Q: What are the two sequences?

A: The target, a YolD-like family protein from Bacillota or possibly one domain of it, is: MKEEDRGMKKWAPYKSLIEQGAALNKLRYQKNKIEKPKISNERAEEINSILSFYDNETLAIKYFKDGYLYWIEGKLDKIDPLFKCLEINKHTIAFKDIIEVIKK

The starting binder, a nanobody of 124 residues, is: QVKLEESGGGSVQTGGSLRLTCAASGRTFEINTMGWFRQAPGKEREFVSGIIRSSGATGYADSVKGRFTISRDNAKNTVDLQMNSLKPEDTAIYYCAAILEPGAKMIPENVDYWGQGTQVTVSS

Here is the predicted structure of the unmutated complex.
């Protein structure tokens, strides 16, 4: 029993090395997170105008998600002012998480 | 709460011009977007033009771009639509519209307040 427990501990160092690799990747992911950027009133007004007058053009949208910035490109499938979100290429993005919108 | 009153409609010949005015009263500070829709006989109400109260940013339907110009006067709480190079296809009842919600697309379903409408008739 003790040696089976020690054998499990030998496997535990091997499993621990695998878990350490995953833990290091998770720590790098967490370390590299940024705070959500503030946008200027001018930028917010520009986003408001593009959504208000949206006419099926292709957009590039920069958005914040869980500490990272992403770009997504496409036409809007839905703009929902009640829930304050939009849908683009099967992604739902809250208005509050939009950092920049560019007309293509 | 918000009242919209249109003026300036009438009849003109093809190629003519008209200027519509919409005066907003009441709690006008709540308005995000003002603009114009139109409805021709037998058709659905369609977007013509809009302007965002705070920034002055404008939008136009493709069918009126280059011919119609929307402007605002925040001191008077008015919005004007200058309609040039009018065509018979522009004949409709024109409705002033106000939308309170930022980011709401200018479609009839999102309009919070409507004016009574003013007739524009363009004869050939």
């Amino acid at each position: 029993m003790k040696e089976e427990d020690r054998g499990m501990k030998k496997w535990a160092p091997y499993k621990s090395l695998i878990e350490q690799g995953a833990a290091l990747n998770k720590l790098r992911y967490q370390k590299n997170k940024i705070e959500k950027p503030k946008i200027s009133n001018e930028r917010a007004e520009e986003i408001n105008s593009i959504l208000s007058f949206y006419d099926n053009e292709t957009l590039a949208i920069k958005y914040f998600k869980d500490g990272y910035l992403y770009w997504i490109e496409g036409k809007l499938d839905k703009i929902d002012p009640l829930f304050k979100c939009l849908e683009i290429n099967k992604h739902t993005i809250a208005f509050k998480d939009i950092i920049e919108v560019i007309k293509k | 709460q918000v009242k919209l009153e249109e003026s300036g409609g009438g009849s003109v010949q093809t190629g003519g011009s008209l200027r519509l005015t919409c005066a907003a009263s009441g709690r006008t500070f709540e308005i995000n977007t003002m603009g114009w829709f139109r409805q021709a006989p037998g058709k659905e109400r369609e977007f013509v033009s809009g302007i965002i109260r705070s920034s002055g940013a404008t939008g136009y339907a493709d069918s009126v771009k280059g011919r119609f110009t929307i402007s605002r006067d925040n001191a008077k709480n008015t919005v004007d639509l200058q309609m040039n190079s009018l065509k018979p296809e522009d004949t409709a009842i024109y409705y002033c519209a106000a939308i309170l919600e930022p980011g709401a697309k200018m479609i009839p379903e999102n309009v919070d307040y409507w004016g009574q409408g003013t007739q524009v008739t363009v004869s050939s």

Numbering runs sequentially along each chain and follows no antibody scheme. All structures and outcomes here are computed, and none is backed by experiment.

Q: What does the site look like?

A: The target offers a helical stretch from Ala44 to Phe53, the loop of Tyr54 to Asn56, the strand residue Ile79, the loop residues Pro81 and Leu82, and the helical Phe95.

At the start, the binder's Thr33, Phe47, Ile52 and Met106 gather around the target's Phe53. Binder Asn32 and the backbone of Gly103 hydrogen-bond to target Asn48, while binder Ser54 bonds to target Glu45. The binder's CDR3 also reaches the target's Ser52, Tyr54 and Pro81. Each variant is compared with the incumbent, the best design so far.

Q: What does p.Ile51Lys do in CDR2?

A: Predicted affinity is lower. The binder's Ile51 only grazes target Phe53, yet with lysine the complex cannot be placed reliably. This position usually faces into the nanobody's core, so a charge may disturb the support for CDR2.

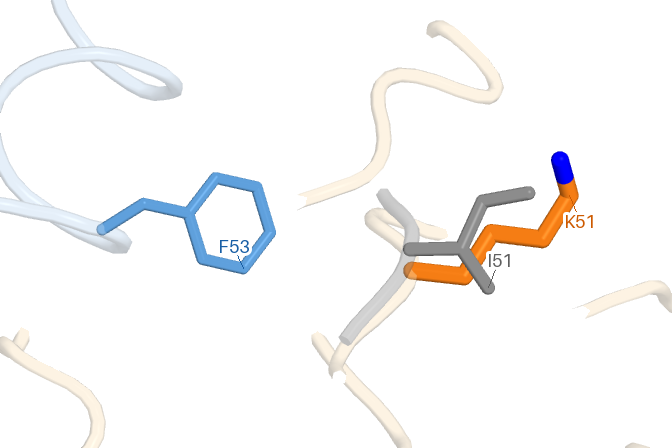
The p.Ile51Lys replacement near target Phe53, with the old side chain gray, the new one orange and target residues blue. Each close-up shows one of several predicted models, with close polar atoms joined by dashes; the description keeps to bonds found in a majority of the models.

Q: And p.Gly59Phe, also in CDR2?

A: It is expected to hurt badly. Binder Gly59 lies at the edge of target Phe53, and no dependable binding arrangement emerges with phenylalanine. There is probably too little room for another ring.

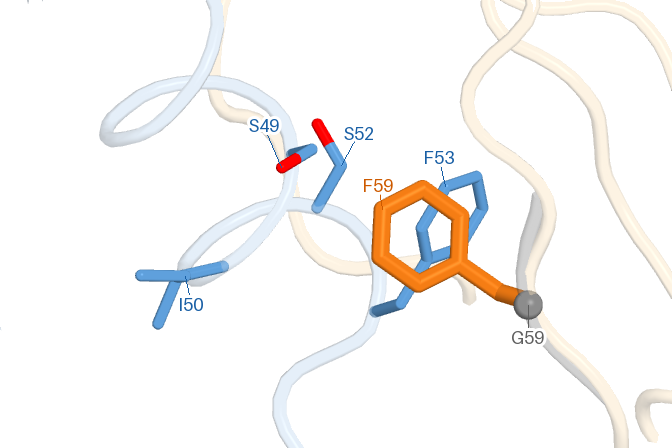
The p.Gly59Phe variant laid onto the earlier pose, beside target Ser49, Ile50, Ser52 and Phe53.

Q: What about p.Glu101Ile in CDR3?

A: Predicted affinity falls. The binder's glutamate makes only a faint contact with target Lys84, and the isoleucine variant's position on the target is uncertain. So light a contact does little to explain the drop.

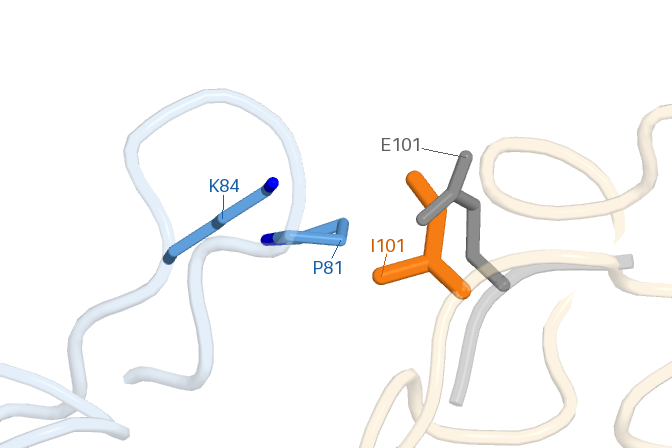
The p.Glu101Ile replacement with target Pro81 and Lys84.

Q: How does p.Ile52Glu/p.Gly103Ser/p.Ala104Gly fare?

A: Predicted affinity is much lower, and the modelled complex is unreliable. Binder Ile52 normally rests against target Asn48, Ser49 and Phe53, binder Gly103 bonds to target Asn48, and binder Ala104 meets target Pro81. Burying a carboxylate beside an aromatic ring could be costly, but the three replacements cannot be judged separately.

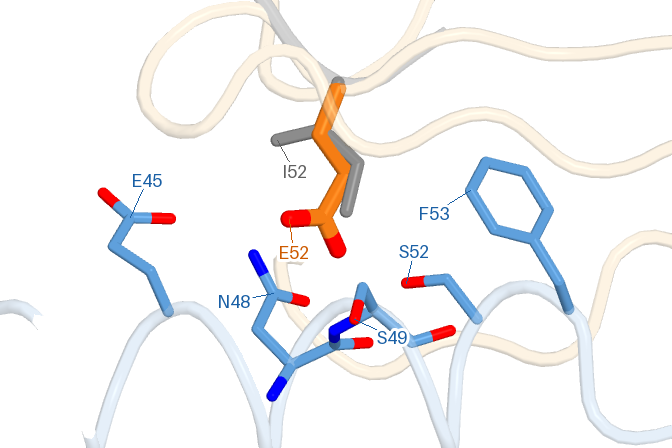
The p.Ile52Glu replacement, overlaid on the earlier pose, with target Glu45, Asn48, Ser49, Ser52 and Phe53.

Q: And p.Asn32Met/p.Ile51Ser/p.Ala104Val, spread over all three CDRs?

A: The set is expected to hurt greatly, and it yields no trustworthy pose. Methionine cannot reproduce the hydrogen bond from binder Asn32 to target Asn48. Serine shrinks the binder's Ile51 near target Phe53, and valine adds bulk where binder Ala104 meets target Pro81. Any of these could contribute.

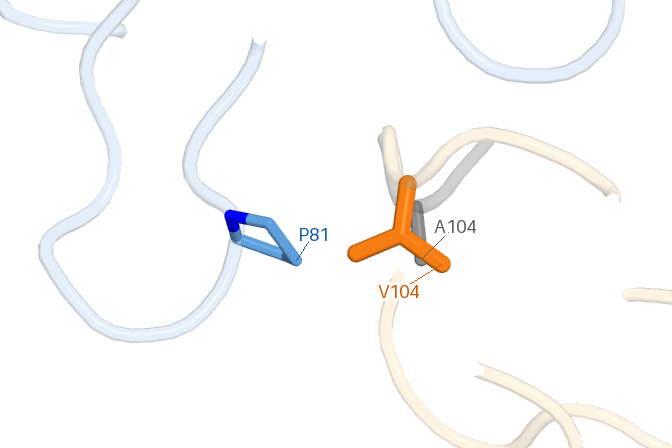
The p.Ala104Val replacement, overlaid on the earlier pose, next to target Pro81.

Q: What happens with p.Gly50Ala, at the start of CDR2?

A: Predicted affinity drops sharply. Binder Gly50 just brushes target Phe53, and one added methyl group leaves the docking in doubt. The absence of a side chain here may be what makes space for the target's ring.

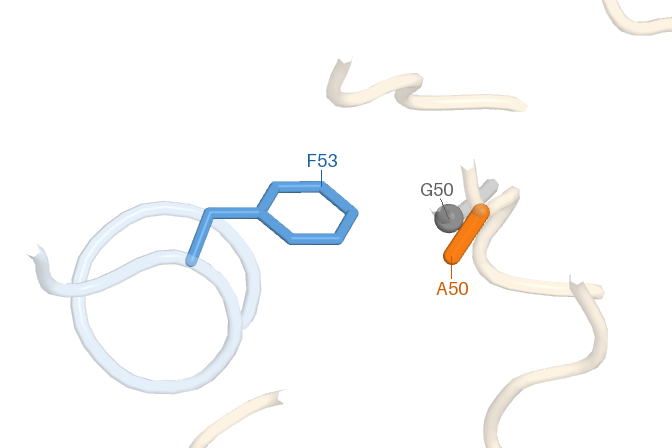
The p.Gly50Ala replacement beside target Phe53.

Q: What does p.Lys105Arg do in CDR3?

A: Predicted affinity is higher, and this variant becomes the incumbent. Like lysine, the binder's arginine lies against target Tyr54 and hydrogen-bonds to its backbone, but it also reaches target Ile79. Its broad, flat guanidinium group probably covers more surface while still donating to the backbone carbonyl.

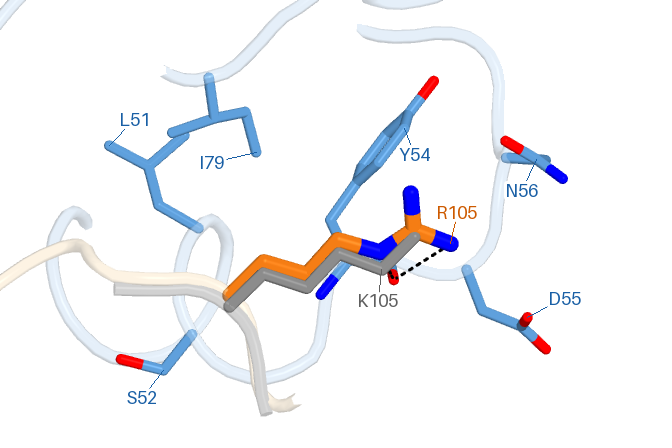
The p.Lys105Arg replacement among target Leu51, Ser52, Tyr54, Asp55, Asn56 and Ile79.

Q: How does p.Gly59Ser compare with that?

A: Predicted affinity is essentially unchanged, so the incumbent stays. Serine makes fuller contact with target Phe53 than glycine does, and binder Ser54 picks up a hydrogen bond to target Glu45. Binder Phe47 loses touch with target Phe53, while binder Asp62 no longer sits near the like-charged target Asp55. These shifts may cancel, and a small side chain seems to fit.

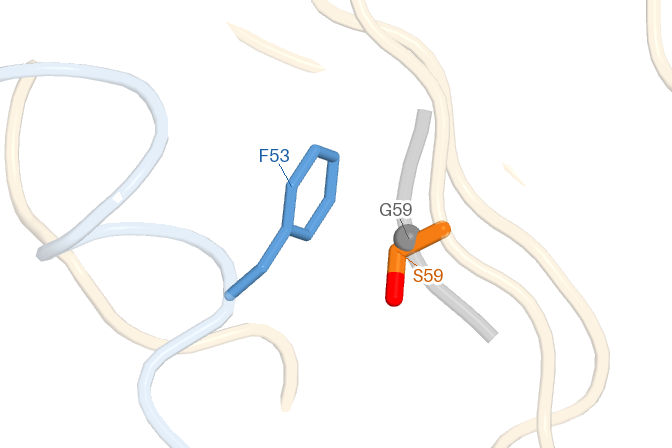
The p.Gly59Ser replacement next to target Phe53.

Q: What about p.Ile51Ser by itself?

A: It is expected to hurt. Serine skims target Phe53 just as isoleucine does, but binder Asn32 loses its bond to target Asn48 and binder Thr33 comes away from target Phe53. Together with the lysine result, this suggests that the hydrophobic Ile51 holds the binder's neighbouring loops in place.

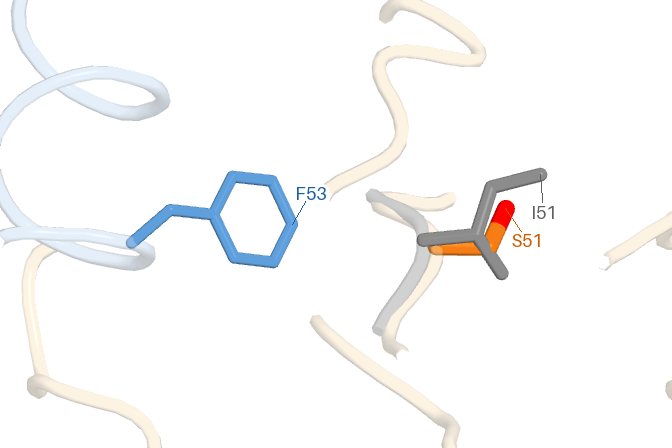
The p.Ile51Ser replacement near target Phe53.

Q: And p.Gly50His/p.Gly59Leu/p.Pro102Gly?

A: Predicted affinity is far lower, with no credible placement on the target. Both binder glycines flanking target Phe53 gain bulk, and binder Pro102, in light contact with target Asn48 and Phe95, gives way to a flexible residue. Crowding would fit the earlier results, though no single replacement can be blamed.

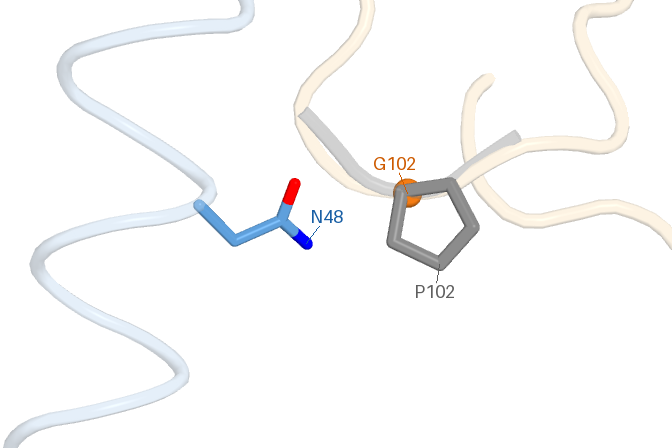
The p.Pro102Gly replacement, overlaid on the earlier pose, beside target Asn48.

Q: What does p.Arg105Tyr do?

A: It is expected to hurt severely. The binder's arginine bonds to the backbone of target Tyr54 and touches both that residue and Ile79, whereas tyrosine gives no settled complex. A rigid ring probably cannot follow the same path to the carbonyl.

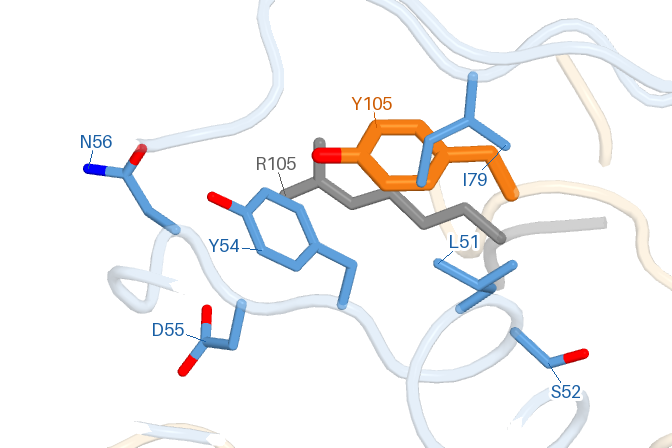
The p.Arg105Tyr replacement with target Leu51, Ser52, Tyr54, Asp55, Asn56 and Ile79.

Q: And p.Arg105Glu?

A: Predicted affinity is again much lower, and the pose is doubtful. Glutamate cannot donate a hydrogen bond to the backbone of target Tyr54, and it would bring negative charge near target Asp55.

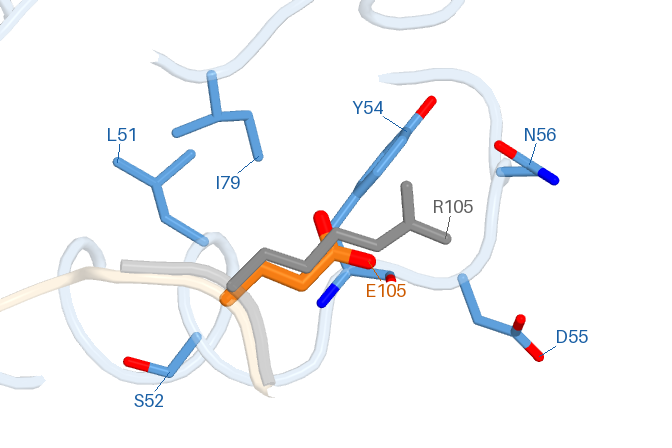
The p.Arg105Glu variant laid onto the earlier pose, with target Tyr54, Asp55, Ile79 and their neighbours.

Q: What about p.Arg105Leu?

A: This too brings a large fall in predicted affinity, without a reliable pose. Leucine might suit target Ile79, but it is shorter than arginine and has no side-chain donor for target Tyr54. The position appears to need a long, positively charged donor.

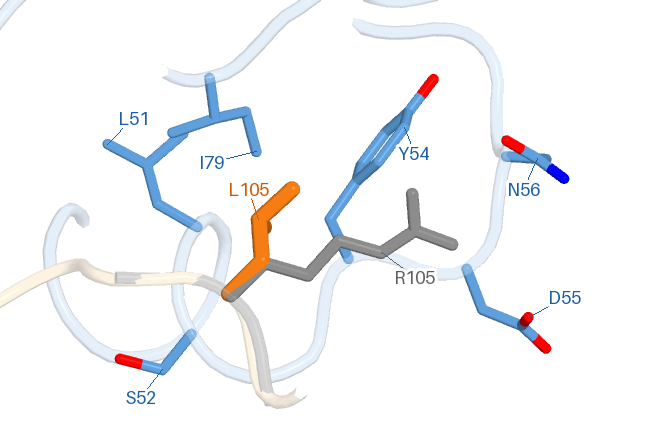
The p.Arg105Leu variant laid onto the earlier pose, with target Tyr54, Ile79 and their neighbours.

Q: How does p.Glu101Leu fare?

A: It is expected to help, and it joins Arg105 in the new incumbent. In the previous incumbent, binder Glu101 forms a salt bridge with target Lys84. Leucine gives that up and settles against target Pro81, and such nonpolar contact may be worth more than an exposed ion pair. Isoleucine scored lower in the starting design, so side-chain shape or the surrounding sequence probably matters too.

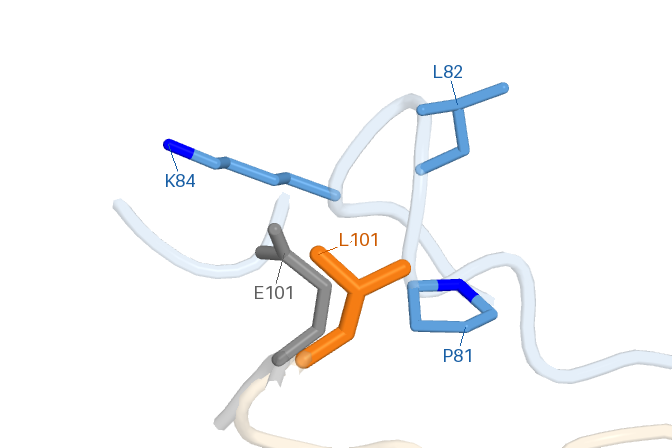
The p.Glu101Leu replacement beside target Pro81, Leu82 and Lys84.

Q: And p.Ala104Tyr in the same loop?

A: Predicted affinity is far lower. Tyrosine still contacts target Pro81, as alanine does, but binder Leu101 loses its own contact there. The large ring seems to displace its neighbour.

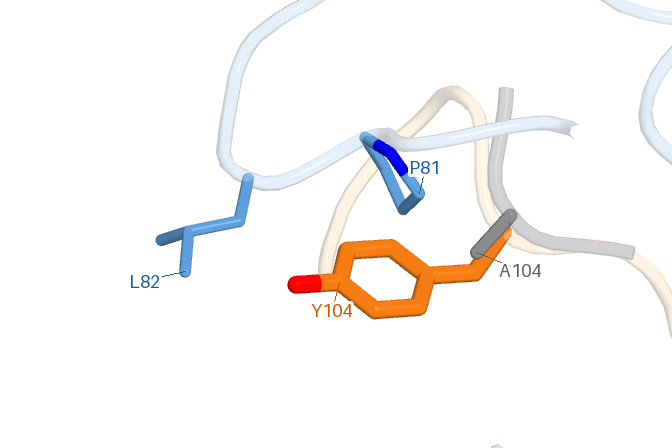
The p.Ala104Tyr replacement with target Pro81 and Leu82.

Q: What does p.Pro102Phe do?

A: Predicted affinity rises, and the replacement is carried forward. The binder's proline only skirts target Asn48, Pro81 and Phe95, while phenylalanine lies against target Ala44, Ile47, Asn48 and Phe95. The ring likely covers a largely nonpolar patch that proline leaves open.

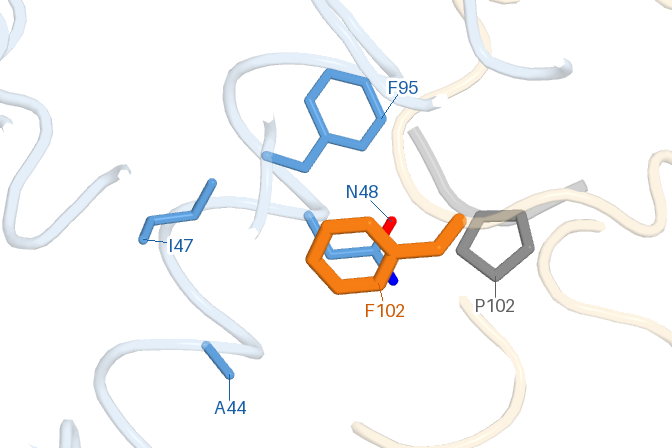
The p.Pro102Phe replacement among target Ala44, Ile47, Asn48 and Phe95.

Q: How about p.Phe29Asp/p.Ala57Ser/p.Gly103Asn?

A: The combination is expected to help, and all three enter the incumbent. Binder position 29, in CDR1, has no steady target contact either way, and position 57, in CDR2, stays at the fringe of target Ser49 and Phe53.

Binder Asn103 keeps glycine's backbone bond to target Asn48, adds a bond to that residue's backbone, and contacts target Leu51 and Phe95. Binder Phe102 trades target Ile47 and Phe95 for Glu45, and binder Arg105 renews its contact with target Ile79. The asparagine is a plausible source of the gain, but no variant isolates it.

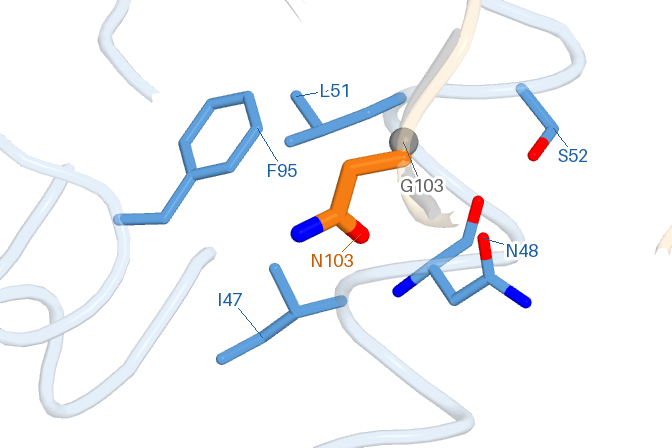
The p.Gly103Asn replacement with target Ile47, Asn48, Leu51, Ser52 and Phe95.

Q: What happens with p.Asn110Val, further along CDR3?

A: Predicted affinity falls steeply, and the binding geometry becomes uncertain. Binder Asn110 hardly meets target Pro81, so its target contacts do not explain this. It may help maintain the shape of the loop.

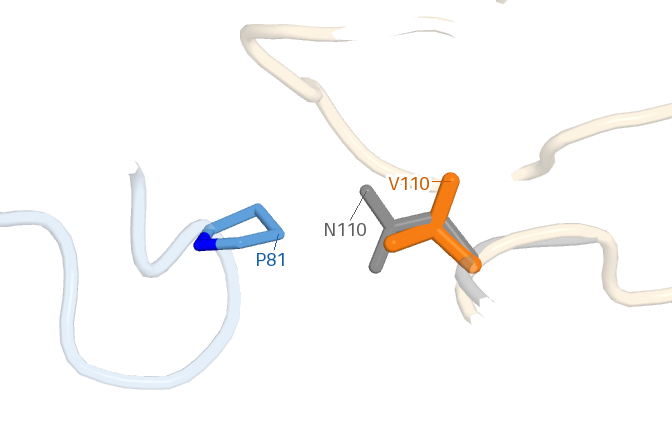
The p.Asn110Val variant laid onto the earlier pose, near target Pro81.

Q: And p.Phe102Tyr?

A: Predicted affinity is about the same, and the incumbent keeps phenylalanine. The binder's tyrosine stays against target Asn48 and hydrogen-bonds to target Glu45, but loses phenylalanine's close fit with target Ala44 and Glu45. The polar gain seems to balance the lost packing.

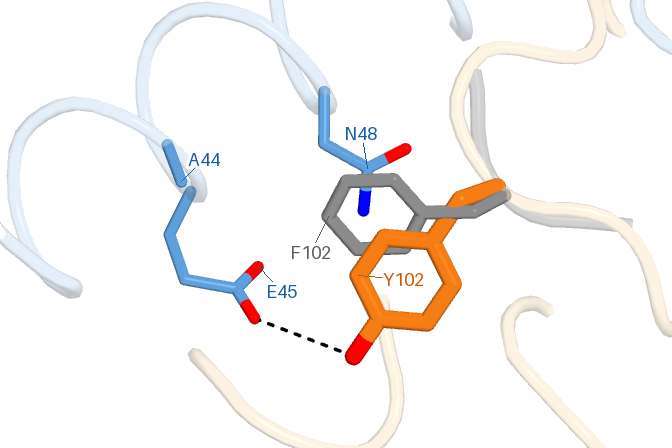
The p.Phe102Tyr replacement with target Ala44, Glu45 and Asn48.

Q: Which design comes out best overall?

A: The one carrying p.Phe29Asp/p.Ala57Ser/p.Glu101Leu/p.Pro102Phe/p.Gly103Asn/p.Lys105Arg. Its predicted affinity is far higher than the starting design's, and its interface is modelled with confidence.

Its sequence is: QVKLEESGGGSVQTGGSLRLTCAASGRTDEINTMGWFRQAPGKEREFVSGIIRSSGSTGYADSVKGRFTISRDNAKNTVDLQMNSLKPEDTAIYYCAAILLFNARMIPENVDYWGQGTQVTVSS

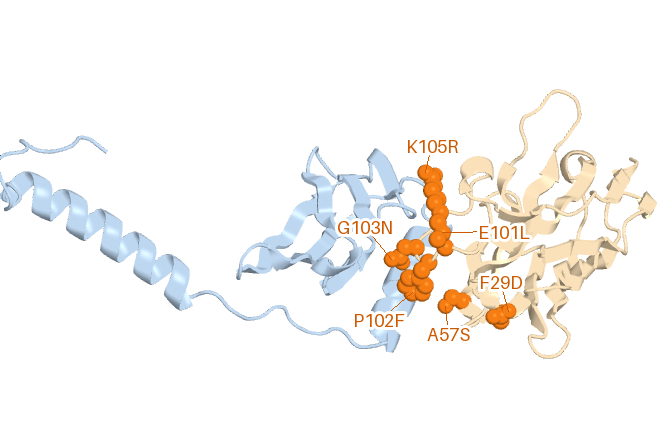
The final complex, with the target pale blue, the binder pale orange and the side chains that differ from the start as orange spheres.

Q: What does this target want from a binder?

A: The predictions favor a nonpolar cradle for target Phe53, made of binder Phe47, Ile52 and Met106, with glycine at 50, a small residue at 59 and Ile51 as likely support. Binder Ser54 and Ser55 meet target Glu45, and the backbone of binder Met106 pairs with that of target Ser52.

In the binder's CDR3, they favor leucine at 101 and a small alanine at 104 against target Pro81, an aromatic ring at 102 over the target's helix, and arginine at 105 for target Tyr54 and Ile79. Binder Asn103 bonds well with target Asn48, though its benefit is seen only alongside other replacements.

They argue against bulk at binder positions 50, 59 and 104, polar residues at 51, isoleucine at 101, valine at 110, and aromatic, acidic or aliphatic replacements at 105. Even positions that hardly touch the target can matter greatly to predicted affinity.